An antibody Fv against Holo from an unclassified Streptomyces

Target sequence: MSRPVTQVKEWILRRHPDRSDIPADLDLIENRLIDSLAFAEFLFLLEELSGRSIDRDNLQVDDFRTLTSIEEKFLGVVAR

Starting Fv: VH: QVQLQHSGGGLEQPGGSLRISCAASGFTVDDVDMSWVRQAPGKGLQWVSTINAIFNYIHYADSVRGRFTVSRDTSKNMVYLQMNSLRVEDTALYYCVKEDESGEFWGQGTLVTVSS VL: DIQMTQSPATLSVSPGETVTLSCRASQSIDRGVAWYRHKAGQAPMILVSGASNLASGAPARFSGSGYGTEFTLTITSLQSEDFAVYYCLQTLESPPTFGQGTKVEVK

The predicted pose of the binder on its target:
């Protein structure tokens, strides 16, 4: 299995075939790489990869700005 | 059917303020990213701003940052561009644009003229 | 910011001809290019996205290609509505930036 953050990158890239890669520090929000129509699926992916619930009523834009921020905020390894 | 209806254009003096509007039908403005693009007379197209649907985060072109503000009114299904500290170079035809995975739709634009 | 440079600035052609318009990016943008047709008095119309994907509702006579820094739009069998200004747009990195336009006019 690839690292969780790599699976997040691949999920985003499948929806944006006009680019071949996403640097870890690229601003995903300003570059419109997190689609509003697919955002619920994106949150579900993060919950599945982390094994934790995400509080959908208190989302902060800065937690989603980069792959690095997403990894730090959401993708710690959780024993099940 | 998607429609974008512009209003609020007109003539202003440098340093003045003007609000232009885009009324949407056929979709909810909160569900998609919305953009403003402008074209000065005899010039090409220039992106002005985009409001992100998920976080209501707004990204502005450097030439307008601090002077222009984008907002939405969900109850009226409208997008606004508040333009303050207007300059002659802000003279342009302003388009609102709906952008999502399914496609892209442009309004017909409203003219803003800034002159002494 | 990424600069998009279009050529030629003006192209004089006859109806029914096939033409190719060019767009160059100041740095690699992979396939992050869209093409627009803009007739005076009308809203711009998207023709191609992702360098080569024909947009919904765009006529089949339009096709795009390119990768990296060099991109083209080809129009086969020009119709009367195709005499207009064409813009390329890069969307790979913010801020999105348009080329300066190519005017296609009747000979």
């Amino acid at each position: 299995m690839s690292r969780p953050v790599t699976q997040v990158k691949e999920w985003i890239l499948r929806r944006h075939p006009d680019r071949s890669d996403i640097p870890a520090d690229l601003d995903l929000i300003e570059n419109r790489l997190i689609d509003s129509l697919a955002f619920a699926e994106f949150l579900f992916l993060l919950e599945e990869l982390s094994g934790r619930s995400i509080d959908r009523d208190n989302l902060q834009v800065d937690d989603f700005r980069t792959l690095t921020s997403i990894e730090e905020k959401f993708l710690g390894v959780v024993a099940r | 059917q998607v429609q974008l209806q512009h209003s609020g254009g007109g003539l202003e003096q440098p340093g003045g303020s003007l609000r232009i509007s885009c009324a949407a039908s056929g979709f909810t403005v909160d569900d998609v990213d919305m953009s403003w693009v402008r074209q000065a007379p005899g010039k090409g197209l220039q992106w002005v701003s985009t409001i992100n649907a998920i976080f209501n985060y707004i990204h502005y072109a450097d030439s307008v940052r601090g002077r222009f503000t984008v907002s939405r009114d969900t109850s009226k299904n409208m997008v606004y561009l508040q333009m303050n500290s207007l300059r002659v170079e802000d003279t342009a035809l302003y388009y609102c644009v709906k952008e999502d995975e399914s496609g892209e739709f442009w309004g017909q634009g409203t003219l803003v003229t800034v002159s002494s | 910011d990424i600069q998009m440079t279009q050529s030629p600035a003006t192209l004089s052609v006859s109806p029914g001809e096939t033409v190719t318009l060019s767009c160059r990016a100041s740095q690699s943008i992979d396939r992050g290019v869209a093409w627009y047709r803009h007739k005076a008095g009308q809203a711009p119309m998207i023709l191609v996205s992702g360098a080569s994907n024909l947009a919904s509702g765009a006529p089949a006579r339009f096709s795009g290609s390119g990768y990296g820094t060099e991109f083209t739009l080809t129009i086969t069998s020009l119709q009367s509505e195709d005499f207009a200004v064409y813009y390329c747009l890069q969307t790979l990195e913010s801020p999105p930036t348009f080329g300066q336009g190519t005017k296609v006019e009747v000979k």

The target is Holo, or possibly one domain of it, from an unclassified Streptomyces. Residues marked HC or LC belong to the antibody's heavy or light chain, and unmarked residues belong to the target. Numbering runs sequentially along each chain and follows no antibody scheme. All the structures and binding effects described here are computed predictions, with no laboratory measurement behind them.

The site mixes helix and loop. It has a largely hydrophobic patch made of Ile29, Ile34, Phe39, Leu59, Val61 and Phe64, a charged and polar stretch that includes Glu30, Asn31, Arg32, Asp35 and Ser36, and a loop running from Pro17 to Asp21. In the starting design, CDR-H2 lies across the hydrophobic patch, HC Asp33 and HC Glu99 form salt bridges with Arg32, and the light chain meets the loop at Asp18, Arg19 and Ser20. Each mutant is made from, and compared with, the incumbent, meaning the best design up to that point.

The first mutant combines HC Tyr57→Leu with LC Thr91→Tyr, and predicted affinity falls. In CDR-H2, HC Tyr57 lies against Ile29, Glu30 and Arg65 and hydrogen bonds to Glu30. Leucine, shorter and with no hydroxyl, reaches only Val61. In CDR-L3, the new tyrosine contacts and hydrogen bonds to Asp18, which the threonine only grazed. The heavy-chain loss may outweigh the light-chain gain, but the two substitutions are not tested apart. The starting design remains the incumbent.

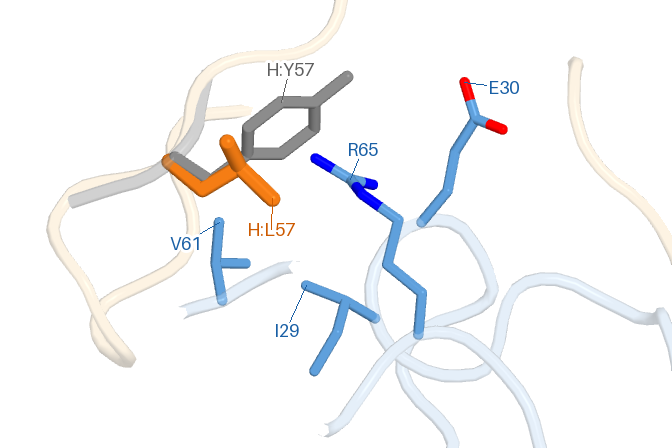
HC Tyr57→Leu with target Ile29, Glu30, Val61 and Arg65; in the close-ups the old side chain is gray, the new one orange and the target's residues blue. Throughout, dashed lines are the polar contacts of just the one model drawn; the description keeps to bonds found in a majority of the models.

With HC Asn52→Leu, predicted affinity rises sharply. The asparagine in CDR-H2 hardly reaches Ile29, whereas leucine settles against both Ile29 and Arg32. A nonpolar side chain plausibly suits a spot bounded by an isoleucine and an arginine's aliphatic stem. The surroundings adjust too: HC Thr50 meets Arg32, HC Tyr57 gains a hydrogen bond to Arg65, and Ser36 trades its hydrogen bond with the HC Asp31 backbone for one with HC Asp33. This mutant becomes the incumbent.

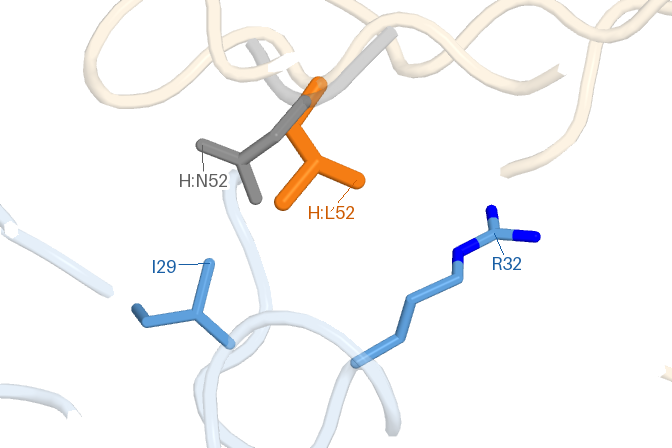
HC Asn52→Leu with target Ile29 and Arg32.

HC Asp31→Phe leaves computed binding essentially unchanged. In the incumbent, this CDR-H1 aspartate only brushes Leu37, and the much larger phenylalanine does no more than skim Ser36 and Leu37. The ring apparently finds no surface to bury itself against, and it is not kept.

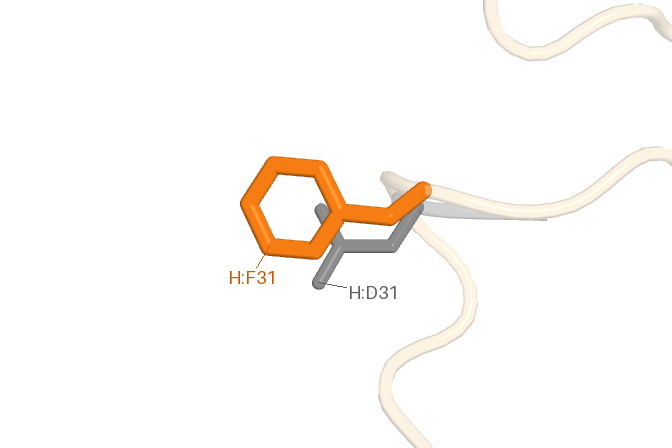
HC Asp31→Phe, with no target residue close enough to be drawn.

For HC Asp31→Gln, the predicted effect is neutral. Glutamine removes the charge and adds length, yet makes the same marginal contact with Leu37. With acidic, aromatic and neutral polar side chains all faring alike, the position seems too peripheral to matter much. The aspartate stays.

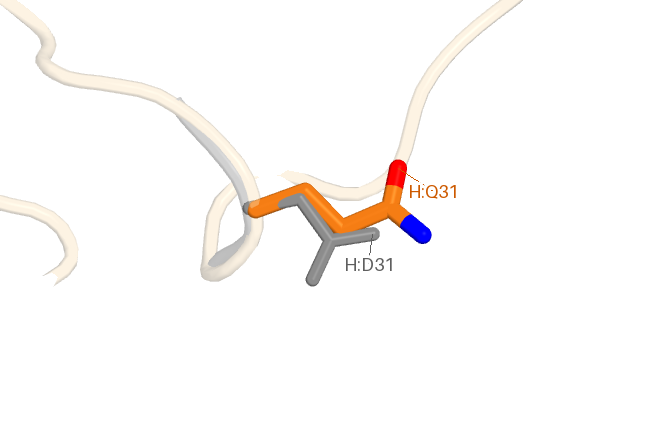
HC Asp31→Gln, with no target residue near enough to show.

LC Leu92→Phe increases predicted affinity. Both residues at this CDR-L3 position rest against Arg19 and hydrogen bond to it through the backbone, so the pattern of contacts does not explain the gain. An aromatic face may cover the arginine better than leucine does, perhaps through a cation–π interaction, though that is an inference from chemistry. The phenylalanine is carried forward in the new incumbent.

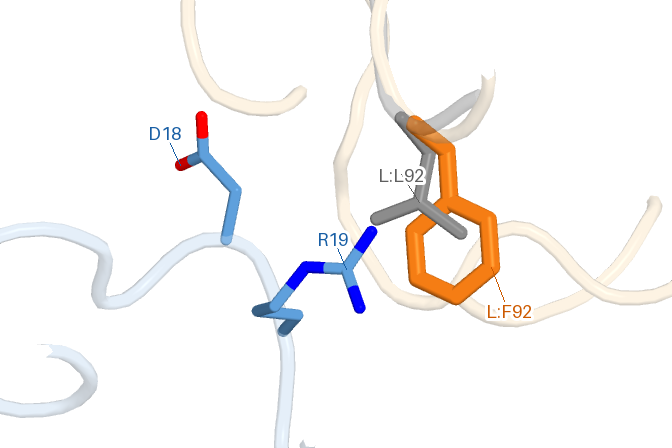
LC Leu92→Phe with target Asp18 and Arg19.

Next comes LC Arg31→Tyr, and predicted affinity holds about level. This CDR-L1 residue leans on Asp18 and forms a backbone-to-backbone hydrogen bond with it, and tyrosine preserves both interactions. One might expect an arginine beside an aspartate to be valuable for its charge, but the model shows no salt bridge here, and the main chain probably matters more. The incumbent keeps its arginine.

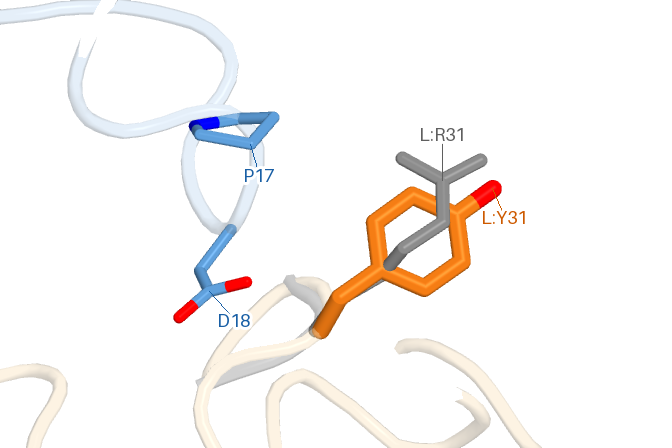
LC Arg31→Tyr with target Pro17 and Asp18.

When HC Ile54→Leu is paired with HC Ile58→Ser, computed binding goes up. Both lie in CDR-H2. In the incumbent, HC Ile54 contacts Ser36 and Phe39, and leucine, which branches farther from the backbone, reaches Ile34 as well. HC position 58 makes no consistent contact with the target as either residue. Elsewhere LC Glu93 comes against Leu26, while HC Asp33 loses its hydrogen bond to Ser36 and HC Glu101 leaves Leu37. A better fit of the leucine is a reasonable guess, but the serine could act through the loop's conformation, and neither can be credited alone. Both pass into the new incumbent.

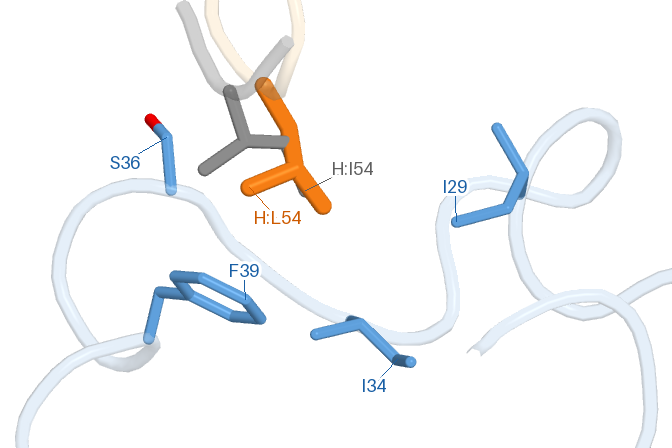
HC Ile54→Leu with target Ile29, Ile34, Ser36 and Phe39.

Combining HC Leu52→Pro with HC Glu101→Val makes predicted affinity fall steeply. The model cannot place this mutant on the target with any confidence, so there are no new contacts to read. Proline replaces the leucine that sat against Ile29 and Arg32, and it could distort the CDR-H2 backbone. Valine removes a CDR-H3 negative charge lying near Asp35, which on electrostatics alone should help. That casts suspicion on the proline without proving it responsible, and both substitutions are dropped.

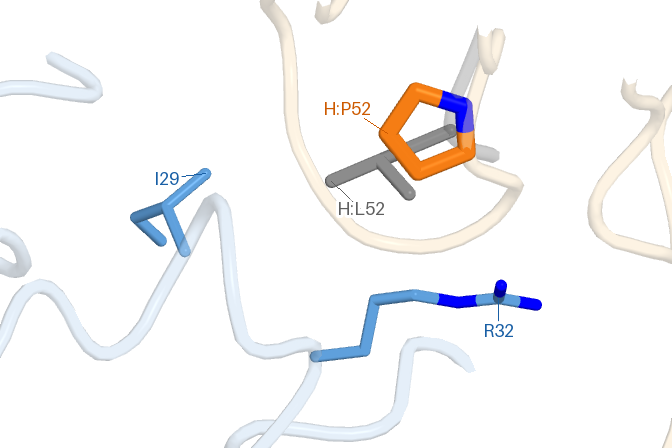
HC Leu52→Pro, laid onto the incumbent's pose, with target Ile29 and Arg32.

The predicted effect of LC Asp30→Met is negative. The CDR-L1 aspartate sits against Arg19 and hydrogen bonds to both the side chain and the backbone of Ser20. Methionine still touches Arg19 and Ser20 but makes neither bond, and a new hydrogen bond from HC Thr50 to Arg32 does not make up the difference. This part of the loop appears to prefer a hydrogen-bond acceptor to nonpolar bulk, so the aspartate is retained.

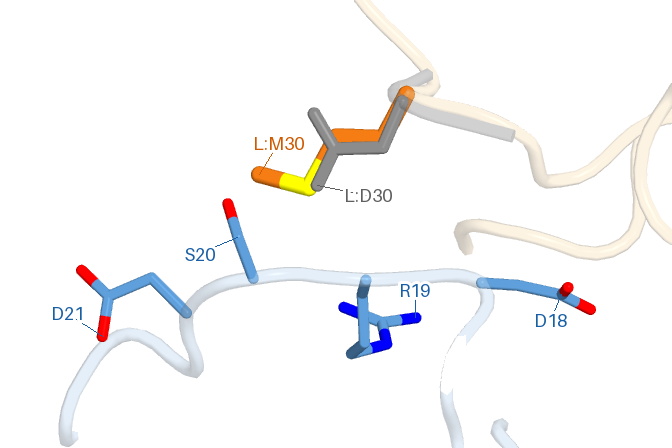
LC Asp30→Met with target Asp18, Arg19, Ser20 and Asp21.

With HC Phe55→Ala, computed binding goes down by a large margin. The CDR-H2 phenylalanine nestles among Phe39, Leu59, Gln60, Val61 and Phe64, whereas alanine keeps only a glancing contact with Val61. HC Thr50 again picks up a hydrogen bond to Arg32, but the loss of so much buried hydrophobic surface probably dominates. The incumbent stands.

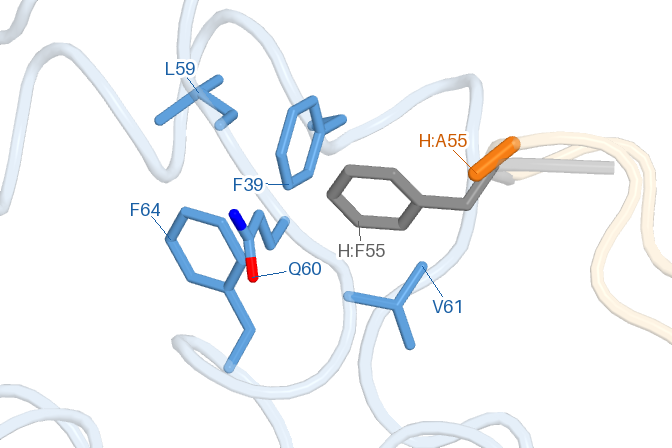
HC Phe55→Ala with target Phe39, Leu59, Gln60, Val61 and Phe64.

HC Leu52→Asp decreases predicted affinity greatly. The aspartate does form a salt bridge with Arg32, and HC His59 also comes against that arginine, but the contact with Ile29 disappears. The light chain loosens too, with LC Glu93 leaving Leu26 and LC Ser94 leaving Glu30. Arg32 already has acidic partners, so another may not repay the cost of putting a charge beside Ile29. Asparagine was also much poorer than leucine here, which supports a preference for nonpolar packing. The leucine stays.

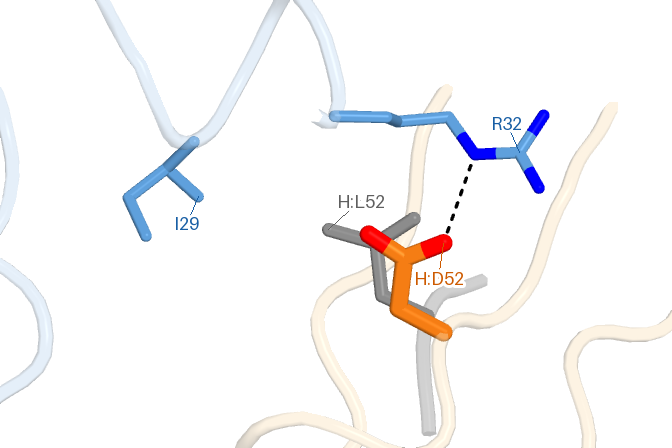
HC Leu52→Asp with target Ile29 and Arg32.

The next mutant carries HC Leu54→Ala and HC Glu101→Arg, and predicted affinity falls a long way. Alanine gives up the leucine's packing against Ile34, Ser36 and Phe39, leaving a backbone hydrogen bond to Ser36. The arginine turns a like-charge approach to Asp35 into a salt bridge. HC Asp33 also regains its bond to Ser36, and HC Phe55 touches Ile29. The lost hydrophobic contact may outweigh all these gains, although a cost from the arginine itself cannot be excluded. Neither substitution is adopted.

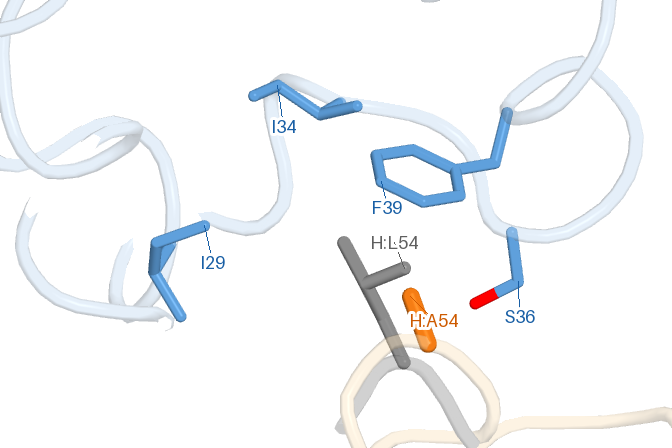
HC Leu54→Ala with target Ile29, Ile34, Ser36 and Phe39.

For HC Asp33→Arg together with LC Phe92→Leu, the predicted effect is strongly negative. In CDR-H1, the salt bridge to Arg32 is replaced by one arginine pressed against another, and HC Tyr57 slips off Val61. The leucine keeps the same contacts with Arg19 but reverses a substitution that was favorable on its own. Both changes probably hurt, with charge repulsion a likely reason for the size of the drop. The incumbent is unchanged.

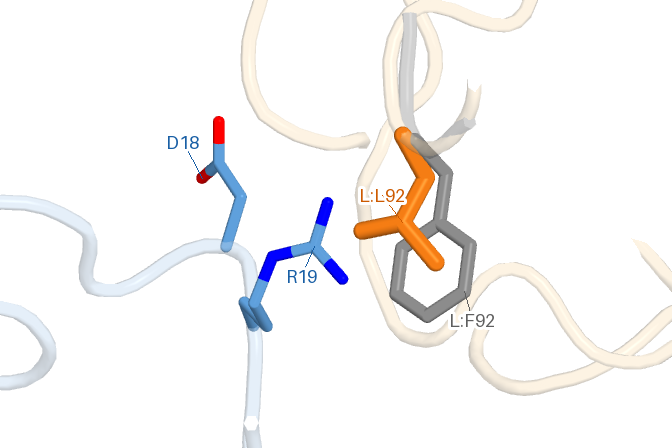
LC Phe92→Leu with target Asp18 and Arg19.

Predicted affinity decreases with HC Phe55→Tyr. The ring still contacts Phe39 and Val61 but no longer Leu59, Gln60 or Phe64, while HC Thr50 gains its hydrogen bond to Arg32. The added hydroxyl seems to keep the ring from seating fully in this nonpolar pocket. The penalty is milder than for alanine, consistent with partial packing, and phenylalanine is kept.

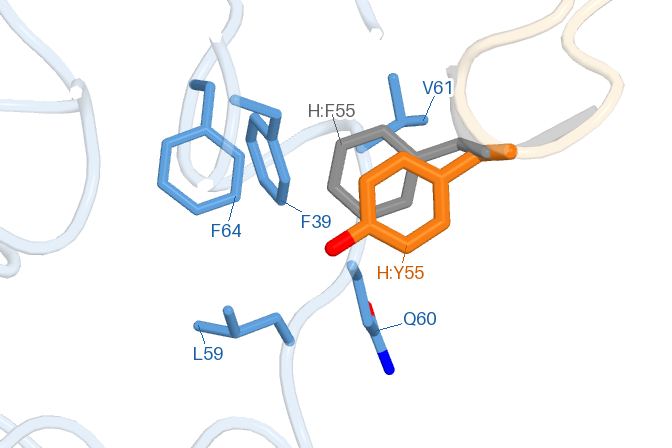
HC Phe55→Tyr with target Phe39, Leu59, Gln60, Val61 and Phe64.

HC Ser35→Glu produces no appreciable change in computed binding. The CDR-H1 serine scarcely reaches Arg32, while glutamate contacts it and forms a salt bridge. At the same time, HC Asp33 stops packing against that arginine. The new acid may simply compete with those already there, and it is not carried forward.

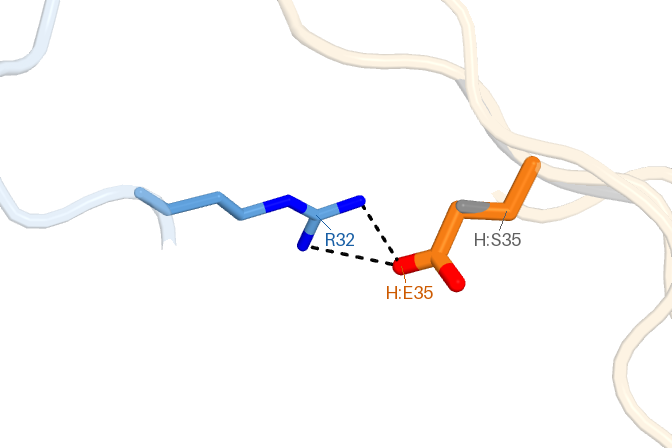
HC Ser35→Glu with target Arg32.

Under HC Phe55→Asp, predicted affinity falls heavily. Like alanine, aspartate abandons the pocket and only grazes Val61, and it also brings a charge to a hydrophobic surface. HC Leu54 loses Ile34 and LC Ser94 loses Glu30, suggesting that the ring helps seat other parts of the interface. This mutant is rejected.

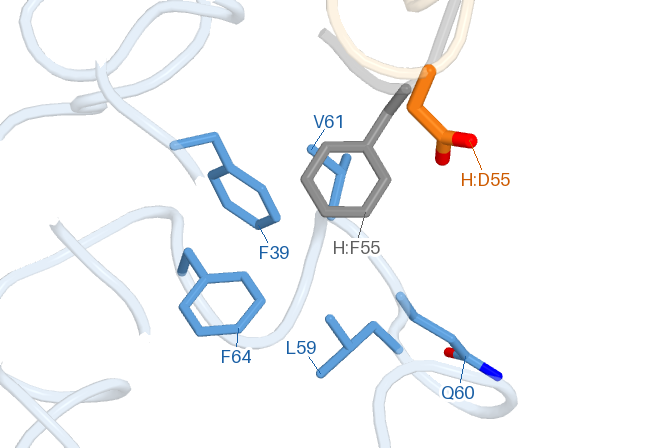
HC Phe55→Asp with target Phe39, Leu59, Gln60, Val61 and Phe64.

The best design overall is the incumbent carrying HC Asn52→Leu, HC Ile54→Leu, HC Ile58→Ser and LC Leu92→Phe. Its predicted affinity is far higher than that of the starting Fv, and its interface is modelled with confidence.

Final Fv: VH: QVQLQHSGGGLEQPGGSLRISCAASGFTVDDVDMSWVRQAPGKGLQWVSTILALFNYSHYADSVRGRFTVSRDTSKNMVYLQMNSLRVEDTALYYCVKEDESGEFWGQGTLVTVSS VL: DIQMTQSPATLSVSPGETVTLSCRASQSIDRGVAWYRHKAGQAPMILVSGASNLASGAPARFSGSGYGTEFTLTITSLQSEDFAVYYCLQTFESPPTFGQGTKVEVK

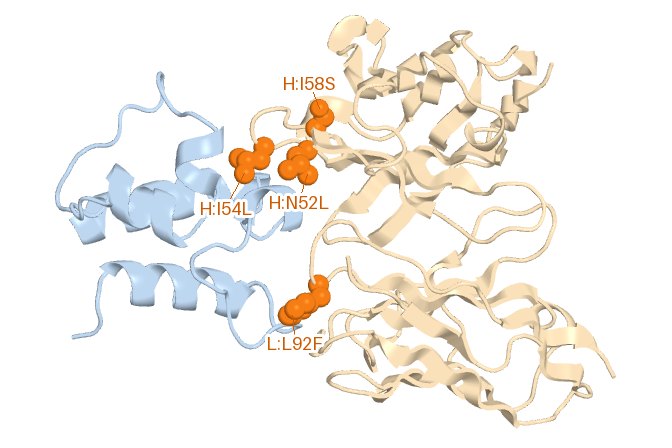
The whole final complex, with the target in pale blue, the binder in pale orange and the side chains that differ from the start as orange spheres.

For this target, the predictions favor above all a hydrophobic CDR-H2: leucine at HC 52 against Ile29 and Arg32, and phenylalanine at HC 55 in the pocket around Phe39, Val61 and Phe64. They also support leucine at HC 54 over Ile34 and Phe39 and tyrosine at HC 57 bonding to Glu30 and Arg65, although those positions change only in paired substitutions. Around Arg32, the favored design keeps the salt bridges from HC Asp33 and HC Glu99, and a further acid brings no predicted gain. At the target's loop, the predictions prefer aspartate at LC 30 for its hydrogen bonds to Ser20 and phenylalanine at LC 92 against Arg19, while HC 31 and LC 31 tolerate the replacements tried. They argue against small or polar side chains in the hydrophobic patch, even a hydroxyl on the HC 55 ring, and against trading nonpolar packing for a salt bridge. More tentatively, they warn against proline at HC 52 and a positive charge facing Arg32.